# Reading a nanobody interface on TEN1

The target is TEN1, a subunit of the CST complex, which helps maintain telomeres. Its site combines a stretch of helix, a strand and neighboring loops.

Target sequence: MLPKPGIYYFPWEVSAGQVPNGGTLRTFGRLCLYDMTQSRVTLRAQHGSDEHQILVCTKLVEPFQAQKDSLYLVLGELEHQDGGSVVKARVLTCVEGMNLPLLEQAVREQRRYQQERDNGQEQMAVPGNRPPPACS

Starting nanobody: QVQLVESGGGLVQPGGSLRLSCAASGFTFSRYAMTWVRQAPGKGPEWIAVIYANGDTHRTDSTKGRFTISRDNAKNTLYLQMTSLKPEDTALYYCAKSNGIDYRDFKPYRGPGTQVTVSS

Predicted complex (target, then binder):
């Protein structure tokens, strides 16, 4: 069984806990730390004056070749754990070279589009994101 | 400019209850996950509980359900309701603003703490 498609969240929305436990999500961030012994990556993202962090479990995407400071997209399920939440990644893809402001704009437009469809139609949840360019 | 000020600690007998408060200012309180952490003398910090922006909570098993975290976004205040207190709960209790899931970086975003002492 394939899991549900993930809704895009900004990293600062993920770190704030807007994604419920077990929720499927897509988000992004720059890889700042990879702990191979725990199969965990820390992604970071700047929002205003604050730096936000996303912890990602890499077990389902190994072998994983980390590129420090590169931009990654992640798709997975959120799990609340002691000390914080982790995204159990099913997809963790380097998208080095992607324009981050354009990615942020695309996330905002996806939300506006989905709200318009939800308000004006009796339809299922809308997939429909363009895949981002791959890194490397 | 972030300010967190804990209060409500004190001396209490075993089996007693306390409600800790944390007044927050200098940031948009409702947009952040908030945590409680405690530190007993001579020990490292121990994470207690988190409450997320959507209202979800998660707490450590080590307190066996005796502590409940909550928030009031209208008052920019975080709470910790403690019941059935034991001497091993004696510690300095801190609230912290979370910028994510890296719990080891509490120091830049925490208050000075409030002392809880459980003793006969």
């Amino acid at each position: 069984m394939l899991p549900k498609p993930g809704i895009y969240y900004f990293p600062w929305e993920v770190s704030a806990g807007q994604v419920p436990n077990g929720g499927t999500l897509r988000t992004f961030g720059r890889l700042c730390l990879y702990d191979m012994t725990q199969s965990r990556v820390t992604l970071r993202a700047q929002h205003g004056s604050d730096e936000h962090q996303i912890l990602v479990c890499t077990k389902l995407v190994e072998p994983f070749q980390a590129q420090k400071d590169s931009l990654y997209l992640v798709l997975g399920e959120l799990e609340h754990q002691d000390g914080g939440s982790v995204v159990k990644a099913r997809v963790l893809t380097c998208v080095e070279g992607m324009n981050l402001p354009l990615l942020e704009q695309a996330v905002r437009e996806q939300r506006r589009y989905q709200q318009e469809r939800d308000n004006g139609q009796e339809q299922m949840a809308v997939p429909g994101n363009r895949p981002p360019p791959a890194c490397s | 400019q972030v300010q967190l000020v804990e209060s409500g600690g004190g001396l209490v007998q075993p089996g007693g209850s306390l409600r800790l408060s944390c007044a927050a200012s200098g940031f948009t309180f409702s947009r952040y996950a908030m945590t409680w952490v405690r530190q007993a003398p001579g020990k490292g910090p121990e994470w207690i509980a988190v409450i997320y922006a959507n209202g979800d909570t998660h707490r450590t098993d080590s307190t066996k359900g005796r502590f409940t975290i909550s928030r009031d976004n209208a008052k920019n205040t975080l709470y910790l309701q403690m019941t059935s207190l034991k001497p091993e709960d004696t510690a300095l209790y801190y609230c912290a603003k979370s910028n994510g899931i890296d719990y080891r970086d509490f120091k830049p975003y925490r208050g000075p703490g409030t002392q809880v002492t459980v003793s006969s």

Numbering runs sequentially along each chain, without an antibody scheme. The site comprises target V14 to A16 in the helix, D50 to L55 in the strand, and loop residues G17, Q18, H80 and D82 to S85. Every structure and binding effect here is an in silico prediction, with nothing measured. Each step mutates the current lead, the best design so far.

## The CDR3 loop

Step 1. Binder I101, in CDR3, rests against target L55, G84 and S85. What happens when I101T makes it smaller and more polar?

Result: The mutant outperforms the starting design in silico and becomes the current lead. T101 touches target V14, I54 and S85, pairs backbones with Q53 and S85, and hydrogen-bonds to the backbone of L55 and S85. Its hydroxyl probably satisfies polar groups that isoleucine cannot.

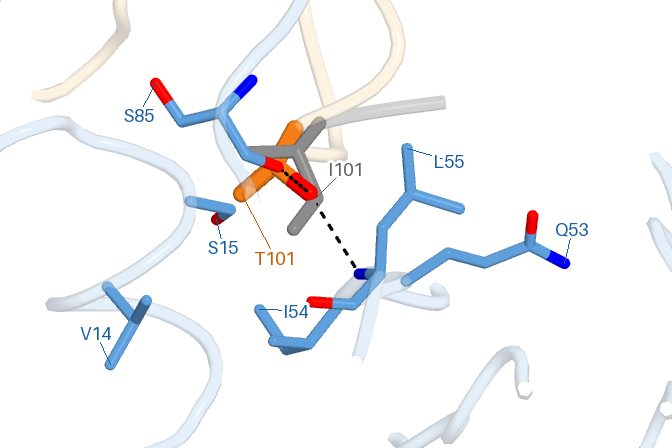
I101T, with the old side chain in gray, the new one in orange, and target V14, Q53, I54, L55 and S85 in blue. Here and below, any dashes link polar atoms that lie close in one sampled model; some don't hold up in repeat predictions, and the text doesn't count them.

Step 2. Next door, binder G100 only grazes target S15 and Q53. How does G100S fare?

Result: It scores above the current lead and is kept. Serine makes equally faint contact, but in CDR1, binder R31 and A33 gain backbone hydrogen bonds to target Q18 and A16, while Y32 trades its bond to target D50 for contact with A16. Replacing flexible glycine may steady the loop.

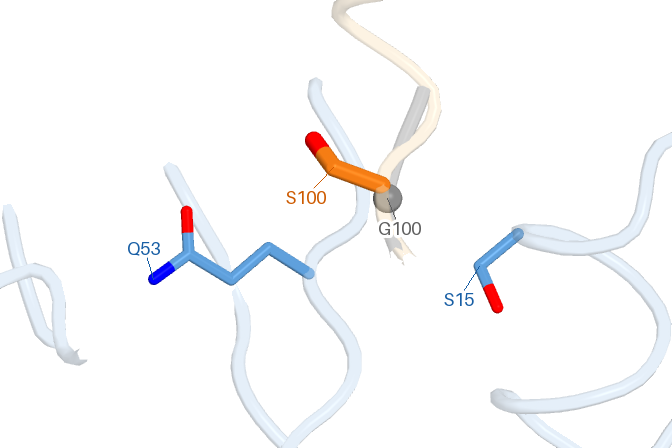
G100S beside target S15 and Q53.

Step 3. Binder Y103 lies against target G83 and G84, sharing a backbone hydrogen bond with G83. What does Y103P do?

Result: The mutation underperforms in silico. Proline still touches both glycines, but the backbone bond disappears. Its ring leaves no amide hydrogen to donate and restricts the loop, either of which could explain the loss.

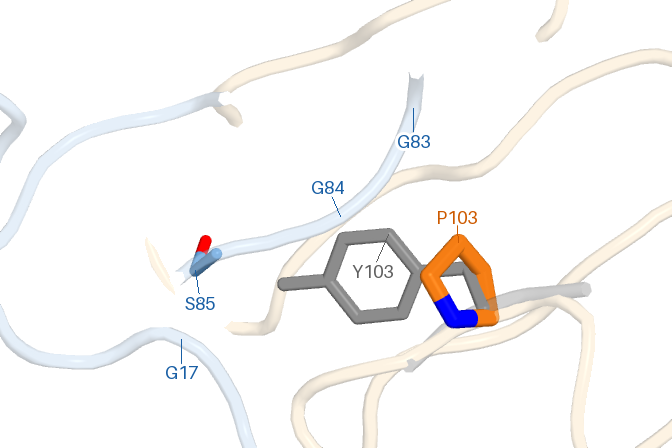
Y103P with target G83, G84 and S85.

## CDR2 and the later part of CDR3

Step 4. In CDR2, binder Y52 contacts target G17 and H80 and hydrogen-bonds to S85. Where does Y52D place the design?

Result: Below the current lead. Of those partners, aspartate keeps only G17. The short, charged side chain probably cannot span the gap between the two target loops as the ring does.

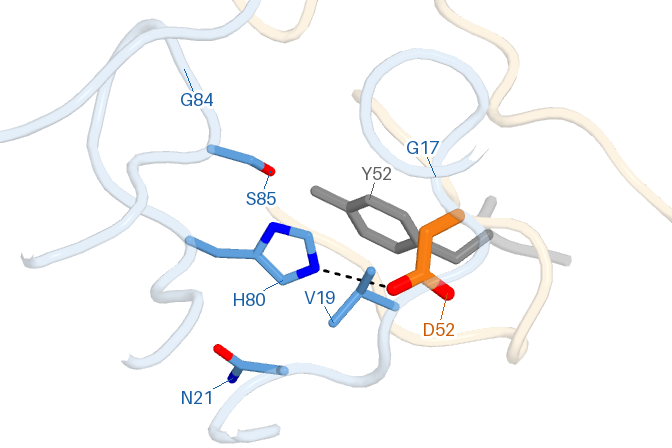
Y52D among target G17, H80 and S85.

Step 5. Binder D102, in CDR3, is an acid leaning on hydrophobic target L55. What follows from D102L?

Result: Leucine underperforms in silico. It also touches L55, but gains no partner, and binder R31 loses its bond to target Q18. The contacts at position 102 do not explain the drop.

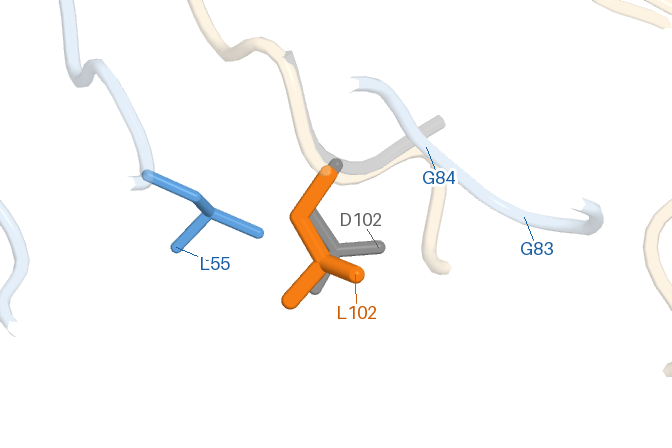
D102L near target L55, G83 and G84.

Step 6. At the end of CDR3, binder Y109 both touches and hydrogen-bonds to target D50. What if Y109A trims it to a methyl group?

Result: The design scores below the current lead. Alanine has no lasting contact with the target, which suggests that tyrosine's reach and hydroxyl are useful at this end of the strand.

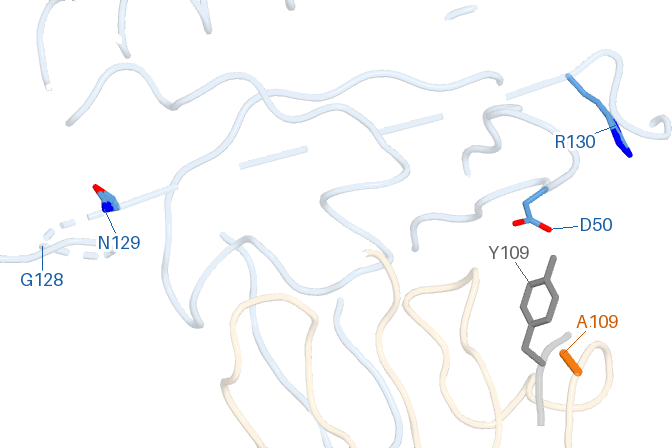
Y109A with target D50, G128, N129 and R130.

## The middle of CDR3

Step 7. Binder T101 sits among target V14, I54 and S85, hydrogen-bonding to the backbone of L55 and S85. With S100 now beside it, how does the reversal T101I behave?

Result: It scores far below the current lead. Isoleucine keeps the backbone pairing with target Q53 and S85 and adds contact with S15, but the side-chain hydrogen bonds vanish and the nanobody shifts position. Both residues branch at the beta carbon, so the hydroxyl is the likely difference.

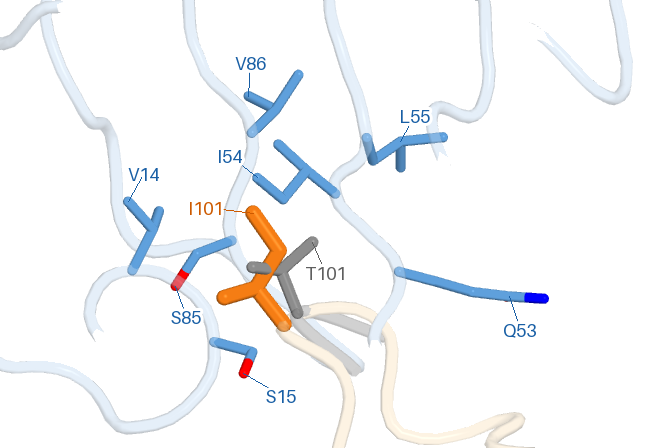
T101I amid target V14, S15, Q53, I54, L55 and S85.

Step 8. Return to binder Y103, which covers target G83 and G84 and bonds to the G83 backbone. What is the effect of Y103D?

Result: This mutant underperforms in silico by a wide margin. Aspartate holds no stable target contact, the binder moves, and CDR1 loses its backbone bonds to target Q18 and A16. Glycines expose flat peptide surfaces that plausibly suit a ring, even proline's, better than a water-seeking carboxylate.

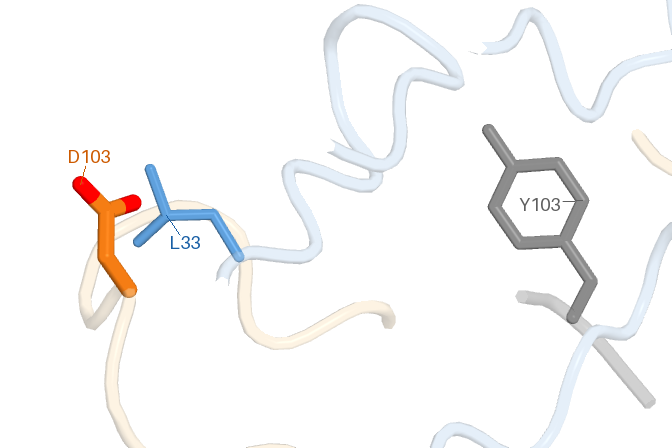
Y103D with target L33, the old binder overlaid on the new pose.

Step 9. Binder T101 offers a short polar side chain to the backbone of target L55 and S85. How does T101M, with a long, flexible one, compare?

Result: Methionine scores below threonine. It touches target V14, S15, I54, L55, S85 and V86 and preserves the backbone pairing, but lacks the hydroxyl's bonds. Broader packing apparently does not make up for them.

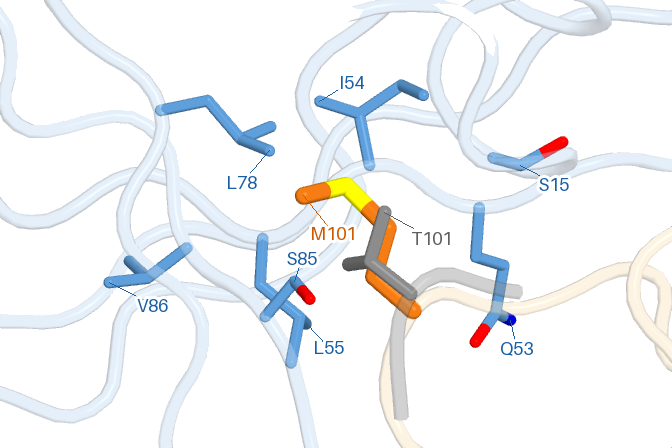
T101M surrounded by target S15, I54, L55, S85 and V86.

Step 10. Binder S100 just brushes target S15 and Q53. What comes of adding a charge with S100D?

Result: The mutation underperforms in silico. Aspartate touches target Q53 and hydrogen-bonds to its backbone, while binder N99 loses its own backbone bond to Q53. The new bond may displace a more useful one, and nearby target E51 may disfavor another acid.

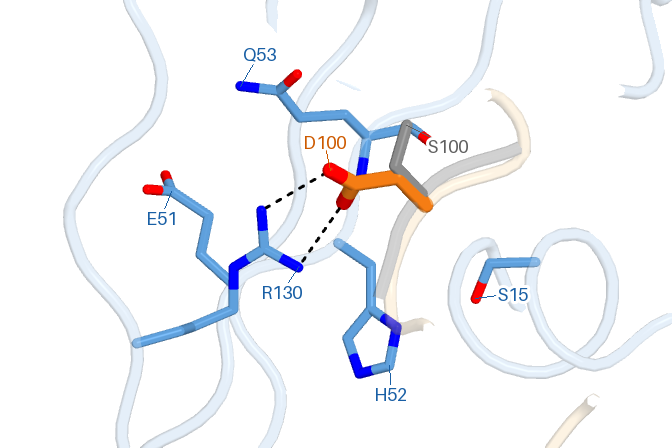
S100D alongside target S15, E51, H52 and Q53.

## CDR1 and CDR2

Step 11. Binder H58, in CDR2, meets target Q81 and D82 and hydrogen-bonds to D82. What happens when H58G removes the side chain?

Result: The design scores about level with the current lead, which stays. Glycine makes no persistent contact, so histidine's interactions seem to add little predicted affinity.

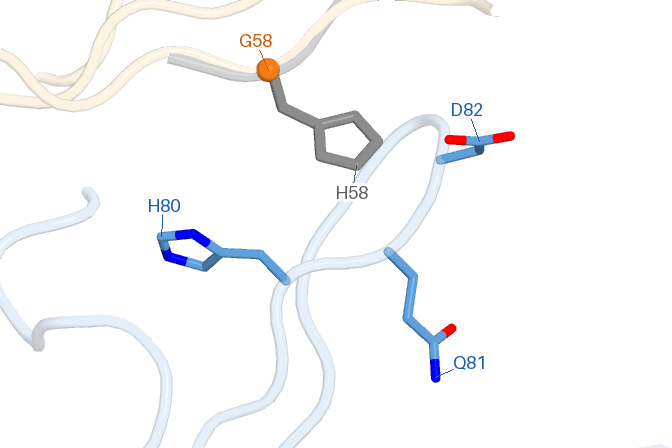
H58G opposite target H80, Q81 and D82.

Step 12. In CDR1, binder Y32 rests on target A16. How does Y32L, aliphatic in place of aromatic, perform?

Result: It scores below the current lead. Leucine still reaches A16, but packing is lost between binder Y109 and target D50, and between binder H58 and target D82. The ring may help position other parts of the interface.

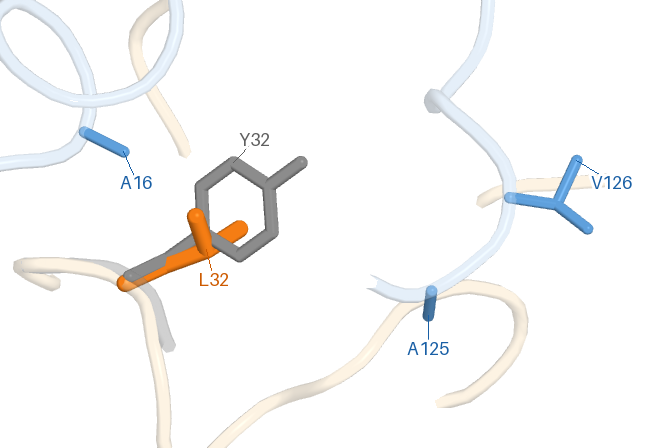
Y32L with target A16, A125 and V126.

Step 13. Binder R31, also in CDR1, forms a salt bridge with target E13 and a backbone hydrogen bond to Q18. What about R31K, which keeps the charge?

Result: The two are roughly tied in silico, and arginine is retained. Lysine preserves the backbone bond without the salt bridge, suggesting that this ion pair contributes little.

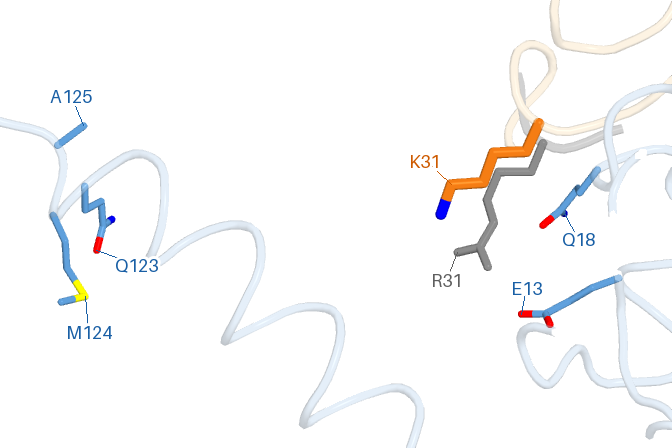
R31K near target E13 and Q18.

Step 14. Binder N54, in CDR2, makes only glancing contact with target P20. What does the bulkier N54W bring?

Result: Tryptophan underperforms in silico. It settles against target Q18, while binder H58 stops packing against target D82. Since removing the H58 side chain changes little, these contacts offer no clear explanation.

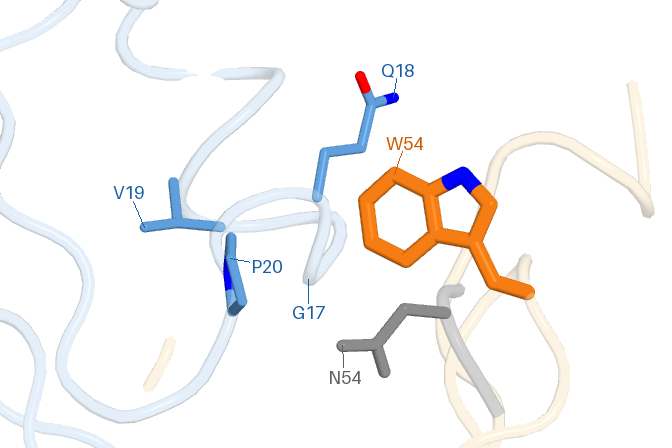
N54W beside target G17, Q18, V19 and P20.

## CDR3 near target L55 and G83

Step 15. Binder D102 still lies against target L55. What does an aromatic ring do there, in D102F?

Result: The mutant scores below the current lead. Phenylalanine touches L55, but the nanobody changes position and CDR1 loses its backbone bonds to target Q18 and A16. With leucine also underperforming, aspartate's charge or small size may help seat the loop.

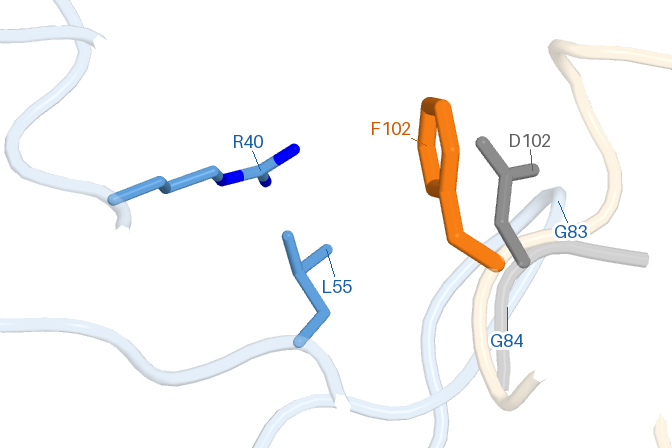
D102F with target R40, L55, G83 and G84.

Step 16. Binder R104, in CDR3, touches target G83 and lies near target R40, which is also positive. How does R104Y turn out?

Result: It outperforms the current lead in silico and replaces it. Tyrosine keeps the G83 contact, the pose adjusts, and binder Y52 gains a hydrogen bond to target H80. Relief of repulsion from target R40 is a likely reason.

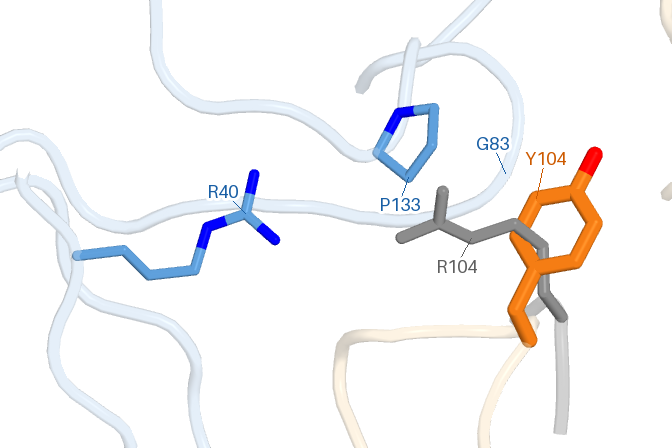
R104Y with target R40, G83 and P133.

## The whole interface

The best design carries G100S/I101T/R104Y. It scores far above the starting nanobody, and its interface is predicted with confidence.

Final sequence: QVQLVESGGGLVQPGGSLRLSCAASGFTFSRYAMTWVRQAPGKGPEWIAVIYANGDTHRTDSTKGRFTISRDNAKNTLYLQMTSLKPEDTALYYCAKSNSTDYYDFKPYRGPGTQVTVSS

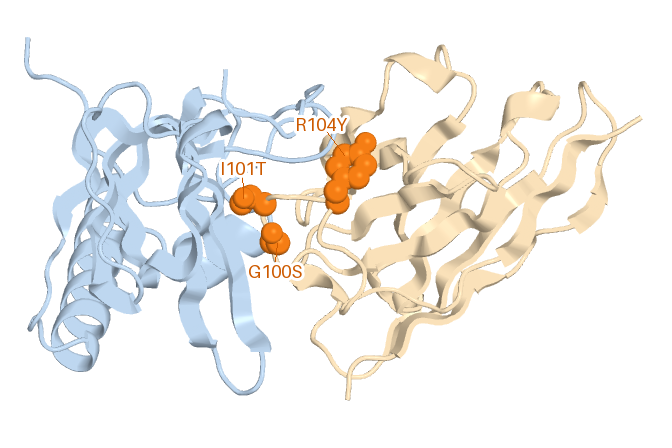
The whole final complex, with TEN1 in pale blue, the nanobody in pale orange and the G100S/I101T/R104Y side chains as orange spheres.

What does TEN1 want from a binder? The predictions favor a CDR3 that hydrogen-bonds to the target's backbone along the Q53 to L55 strand and the G83 to S85 loop. Binder position 101 is central, and threonine's hydroxyl does better there than larger hydrophobic side chains. Around it, they favor a small neutral serine at 100, aspartate at 102, tyrosine at 103 against the target's glycines, and uncharged tyrosine at 104. Binder tyrosines at 32, 52 and 109 appear to support the edges, whereas 31 tolerates lysine and 58 tolerates glycine.

The same predictions argue against acids at binder positions 52, 100 and 103, proline at 103, tryptophan at 54, and a positive charge facing target R40. They also disfavor trading the polar residues at 101 and 102 for hydrophobic bulk, even where that adds contact.